Client: The target is the S4 domain-containing protein YaaA: MVQKIKIDTEYITLGQFLKLAELIDSGGMAKWFLSEYEIKVNGQQDQRRGRKLRAGDKISIQNAGSFEIV

The starting binder is: MSEEEILALFRVITLKIILKLIRKYLKEIKKIAGNRRKLRKLLRKVIRKFRRIFRRIVRRYPIPEELKEQILRENIKKASERLERFFEMFE

Predicted starting complex, target first:
């Protein structure tokens, strides 16, 4: 099942996405989470906290499933 | 469910338990930040809680005992390592 994450800005960062997806509670946890779990954005691995995500981007996260920005 | 789907399910469950435990203990972890001895003691407590919770869930699942042991071994080891690295951020 693909979880949809709605944004009302041009983009959000991968770190902000992790908070919206409830995988972390704070930016401080983002560093740890990104070091522990593989993330793919549109099929390509990307572990950068500042990666910009826009509507239509698809994110898969190791052991957490798939997400789409809407 | 195939064996691969079952293994994937328990990896998801593992992540959910890790996040629950981090959320439960985060205030205490921050309060003792910088104290390696207290952090290591708390880490052992949190790992014991993970093991207890995870084992209870796995035991109830209708799968062969060999697969249960594989799931327990893999996920308890992985969770312990991930939790240890989380705690290390505060040492």

Consultant: All structures and effects on binding here come from computed models of the complex, not from measurements.

Client: What does I22F do, in the binder's first helix?

Consultant: I22 rests against target M29 and W32. The substitution is predicted to destabilize the complex greatly. Phenylalanine reaches the same pair, and binder R82 gains a hydrogen bond to target Y37, but binder V12, R23 and R85 lose contacts. The larger ring probably shifts how the helices sit.

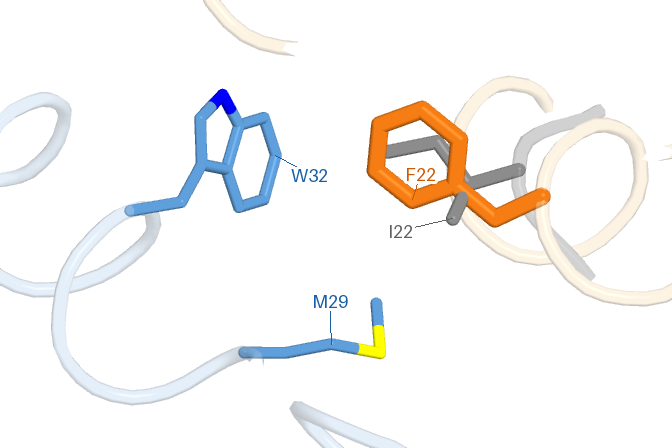
Binder I22F with target M29 and W32, showing the old side chain in gray, the new one in orange and target residues in blue. In every panel, a dashed line is a polar contact in that particular model; the text goes by what most predictions agree on, which may be fewer bonds.

Client: And A8Q, earlier in that helix?

Consultant: A8 has no consistent contact with the target. Predicted affinity increases, and this design becomes the parent. Q8 hydrogen-bonds to target N63, so the likely benefit is an amide with the reach to meet another amide.

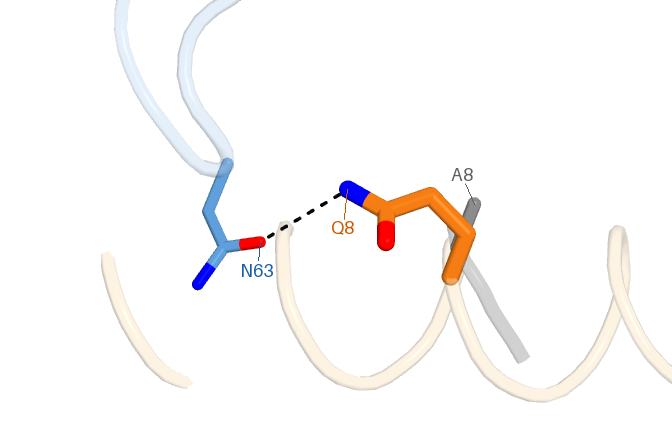
Binder A8Q with target N63.

Client: What about R23V?

Consultant: Binder R23, also in the first helix, lies against target D25 in a salt bridge and hydrogen-bonds to the backbone of target E22. Predicted binding is sharply reduced, so arginine stays. The variant has no reliably modelled binding position, plausibly because a short, uncharged valine can supply neither polar interaction.

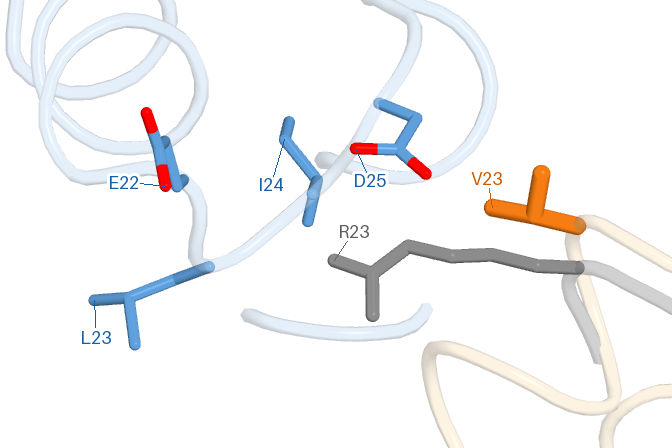
Binder R23V with target E22, L23, I24 and D25.

Client: How do R82V and F86V fare together in the third helix?

Consultant: R82 leans on target E36 and Y37, forms a salt bridge with E36 and hydrogen-bonds to that residue's backbone. Its own backbone bonds to target W32, while F86 sits against target M29 and W32. This design is predicted to bind far more weakly and is dropped. No dependable arrangement of the complex emerges. Lost polar bonds, lost aromatic packing or both could be responsible.

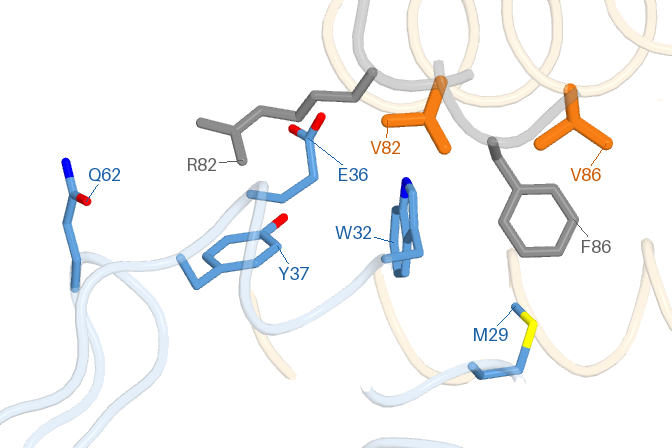
Binder R82V and F86V with target M29, W32, E36 and Y37.

Client: What happens with R11Q and L15I?

Consultant: In the first helix, R11 only grazes target N63, while L15 nestles among target F33, Y37, N63 and A64. Predicted affinity decreases steeply, and the parent stands. I15 retains only Y37, Q11 brushes target Q62 and A64, and both the Q8 bond to target N63 and the R85 packing against target E36 disappear. Isoleucine's earlier branching may fit poorly, but this pair cannot isolate that effect.

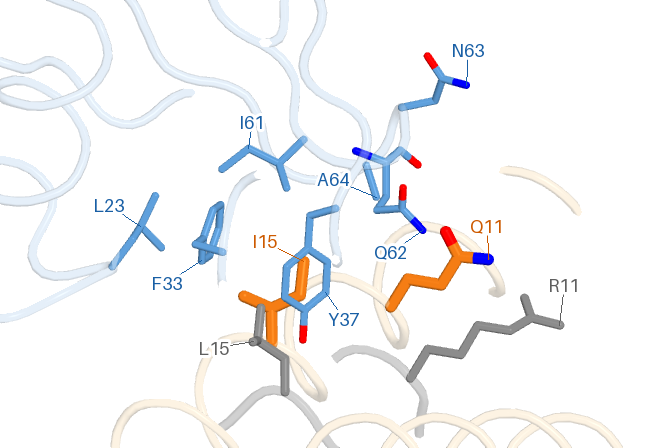
Binder R11Q and L15I with target F33, Y37, Q62, N63 and A64.

Client: And I76G, in the third helix?

Consultant: I76 makes no regular contact with the target. Predicted binding is reduced, so isoleucine is kept. Glycine makes none either, leaving the result unexplained by contacts. Its flexibility and missing side chain may weaken the binder's own fold.

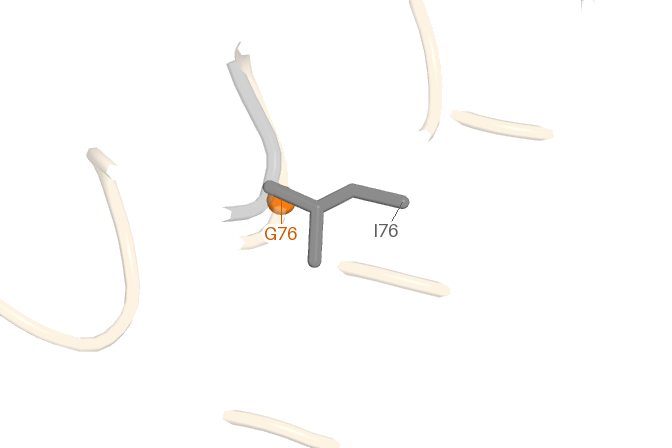
Binder I76G, with no target residue near enough to draw.

Client: What does R85H do?

Consultant: R85, on the third helix, presses against target E36 and forms a salt bridge with it. The substitution is predicted to destabilize the complex and is left behind. Histidine still touches E36 and hydrogen-bonds to it, but the salt bridge is gone. A mostly neutral ring probably suits this carboxylate less than a positive charge does.

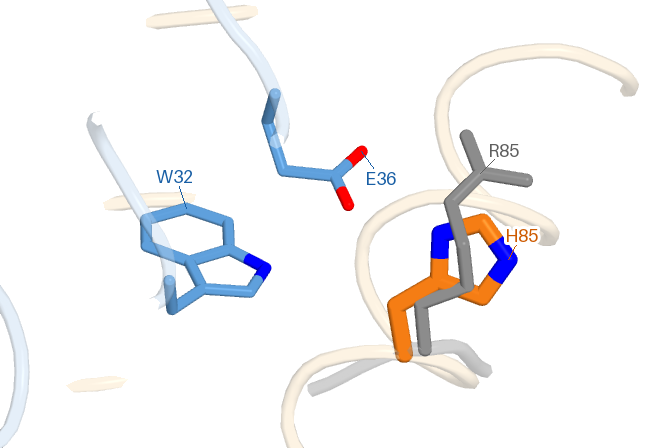
Binder R85H with target W32 and E36.

Client: How about L26E, in the first helix?

Consultant: Binder L26 has no lasting partner on the target. This design is predicted to bind more tightly and becomes the parent, carrying Q8 along. The new glutamate lies near target D25, where like charges should repel, so the contacts do not explain the gain.

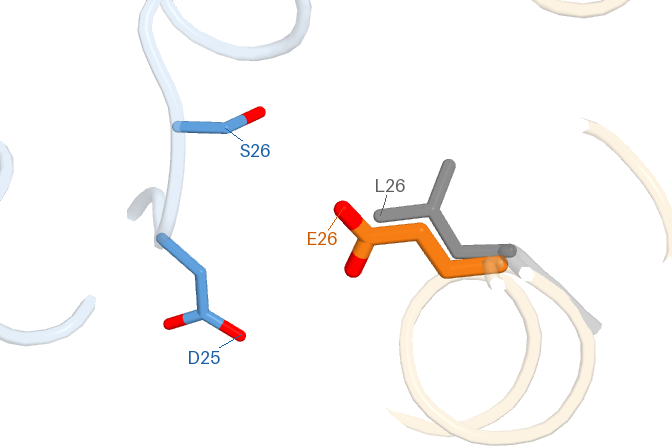
Binder L26E with target D25 and S26.

Client: What follows from R11N together with E26L?

Consultant: R11 lightly touches target N63, and binder E26 sits near target D25. Predicted affinity decreases greatly, and neither substitution is kept. L26 finds no steady contact. N11 lies against N63 and hydrogen-bonds to it, while binder Q8, V12 and L15 lose their interactions with that residue. Both this rearrangement and undoing the earlier gain at position 26 may contribute.

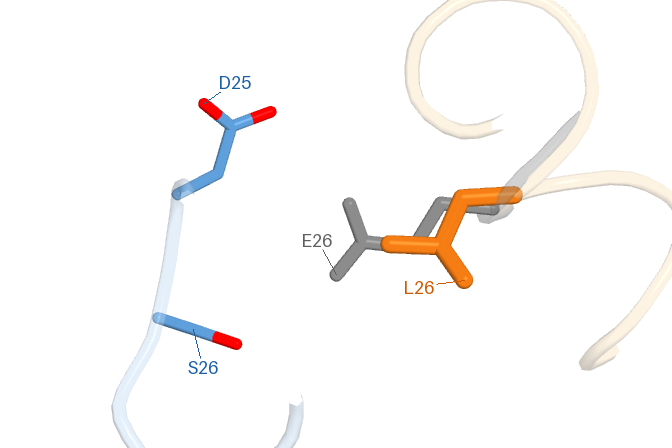
Binder E26L with target D25 and S26.

Client: And R11Q alone?

Consultant: The arginine again has just its glancing contact with target N63. Predicted binding is greatly reduced, so R11 remains. Q11 settles against N63 with a hydrogen bond, and Q8 loses its own. Every design replacing R11 loses that Q8 bond, which suggests that arginine helps preserve the local geometry. A new hydrogen bond can cost an existing one.

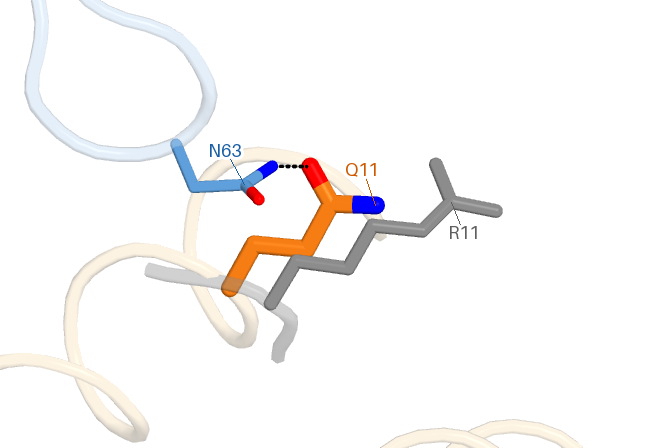
Binder R11Q with target N63.

Client: What about R82V by itself?

Consultant: R82 holds its salt bridge, hydrogen bonds and packing across target W32, E36 and Y37. Valine is predicted to destabilize the complex severely and is not adopted. The binder can no longer be placed with confidence even with F86 present, probably because valine lacks both the reach and the charge for E36. The separate cost of F86V remains unknown.

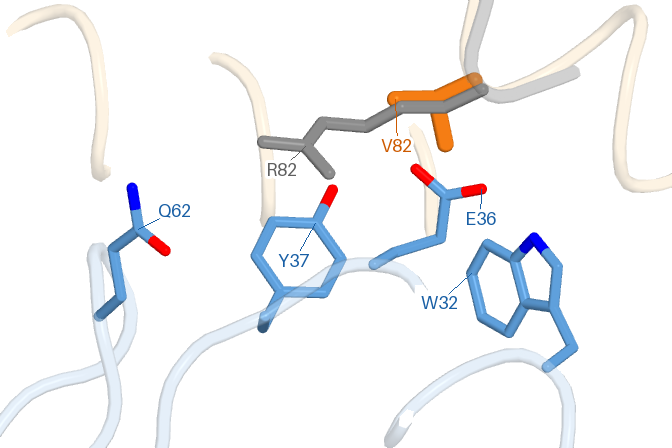
Binder R82V with target W32, E36, Y37 and Q62.

Client: How does Q70E fare?

Consultant: Q70, in the third helix, does not steadily engage the target. Predicted binding is essentially unchanged, and the parent keeps glutamine. E70 finds no partner either, so the added charge is probably too remote to matter.

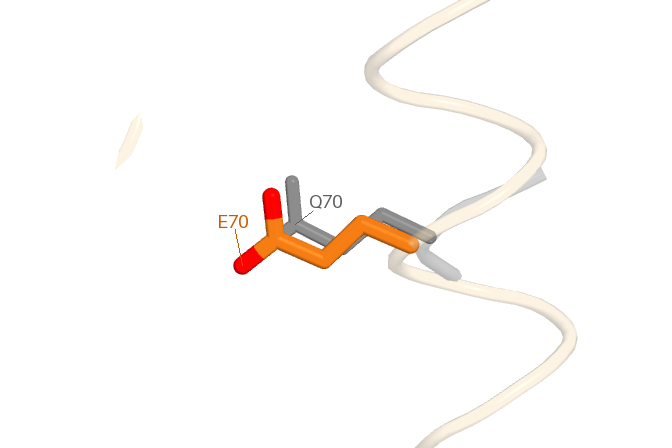
Binder Q70E, with no target residue close enough to show.

Client: And M89R?

Consultant: M89, near the end of the third helix, lies against target W32. The design is predicted to bind much more weakly, so methionine stays. Its placement on the target becomes uncertain. A flexible, nonpolar side chain likely fits this part of the tryptophan better than a bulky charged group.

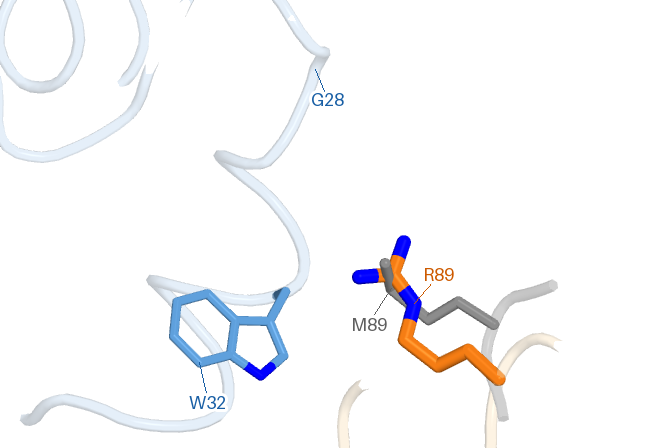
Binder M89R with target G28 and W32.

Client: What do K78E and F90Y do together?

Consultant: Both are third-helix positions without consistent target contacts. Predicted affinity increases, making this design the parent. E78 just reaches target N63, and Y90 skims target G28. Elsewhere, binder R23 adds packing against target M29, M89 extends to target G28 and K31, and binder E26 is no longer close to the charge of target D25. A subtle reseating may explain the gain, but neither substitution can be credited alone.

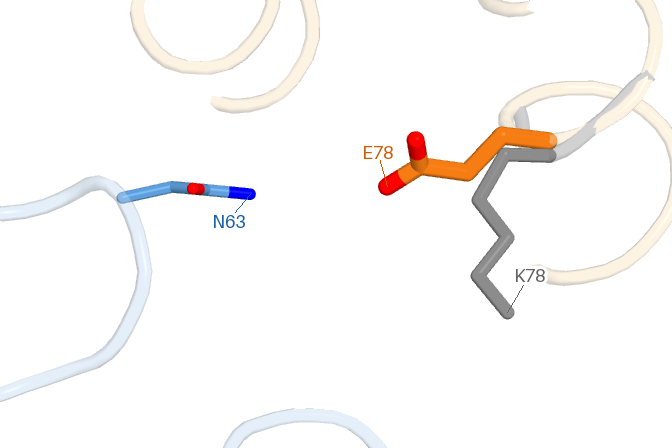
Binder K78E with target N63.

Client: What is the effect of L15P?

Consultant: L15 occupies the patch formed by target F33, Y37, N63 and A64. Predicted binding is drastically reduced, and leucine is retained. The models give no trustworthy docked position. Proline probably both disrupts the first helix and removes leucine's nonpolar packing.

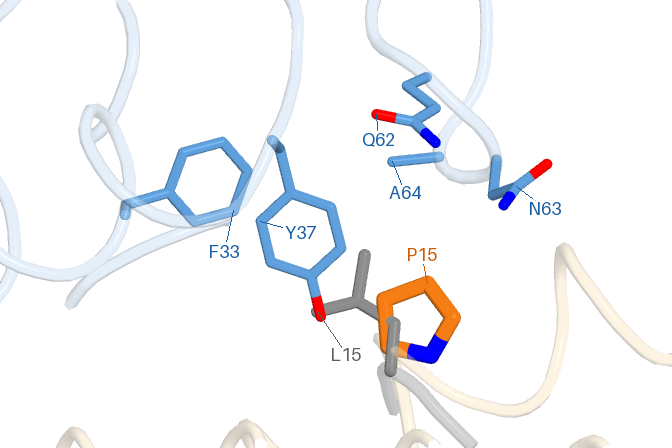
Binder L15P with target F33, Y37, N63 and A64.

Client: And R82K?

Consultant: R82 still bonds to target W32 and E36 and rests on E36 and Y37. Predicted affinity stays about level, so the parent keeps arginine. Lysine reproduces the salt bridge, the hydrogen bonds and the packing. Set beside valine, it suggests that this site needs a long, positive side chain, which either residue provides.

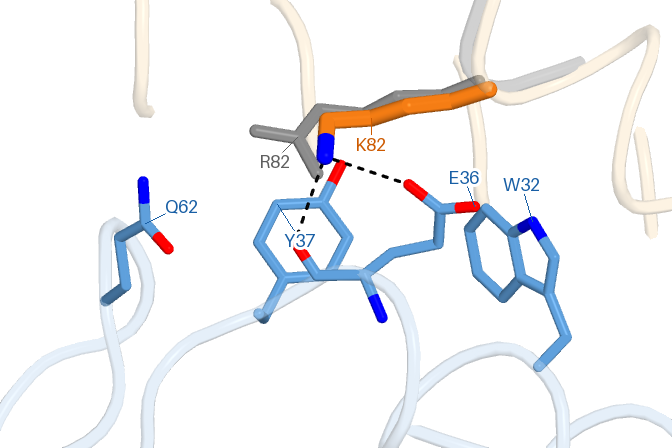
Binder R82K with target W32, E36, Y37 and Q62.

Client: Which design comes out best overall?

Consultant: The one carrying A8Q, L26E, K78E and F90Y. It is predicted to bind far more tightly than the starting binder, with a confidently modelled interface in which binder E26 hydrogen-bonds to target S26.

Its sequence is: MSEEEILQLFRVITLKIILKLIRKYEKEIKKIAGNRRKLRKLLRKVIRKFRRIFRRIVRRYPIPEELKEQILRENIKEASERLERFFEMYE

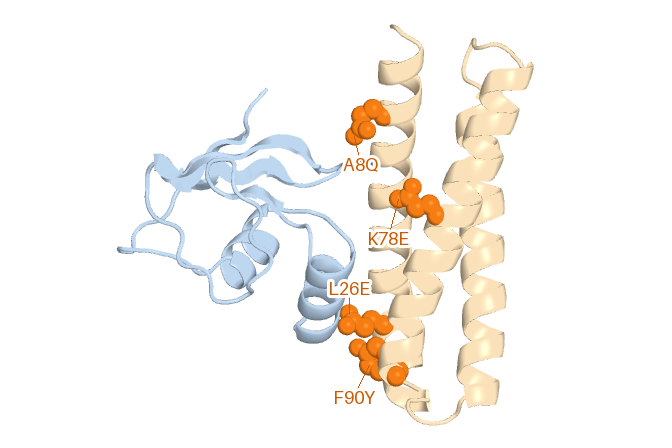
The whole final complex, with the target in pale blue, the binder in pale orange and side chains that differ from the start as orange spheres.

Client: So what does this target want from a binder?

Consultant: The predictions favor a closely fitted nonpolar center supplied by the first and third helices. Binder I18, I22, F86 and M89 gather around target W32, with I22 and F86 also covering target M29. Binder L15 fills the patch by target F33 and Y37, and L19 meets target L23. The case for I18, L19 and F86 rests mainly on their modelled contacts, since none is varied alone.

Around that center, they favor long, positive side chains facing the target's acids: arginine at binder position 23 for D25, and arginine or lysine at 82 plus arginine at 85 for E36. Glutamine at 8 suits target N63, with R11 kept nearby. Glutamate at 26 is preferred over leucine, and E78 and Y90 are supported only as a pair.

They argue against valine at binder position 23 or 82, histidine at 85, a bulky phenylalanine at 22, arginine at 89 and amide side chains at 11. They also disfavor helix-breaking residues, whether proline at 15 in the interface or glycine at 76 away from it.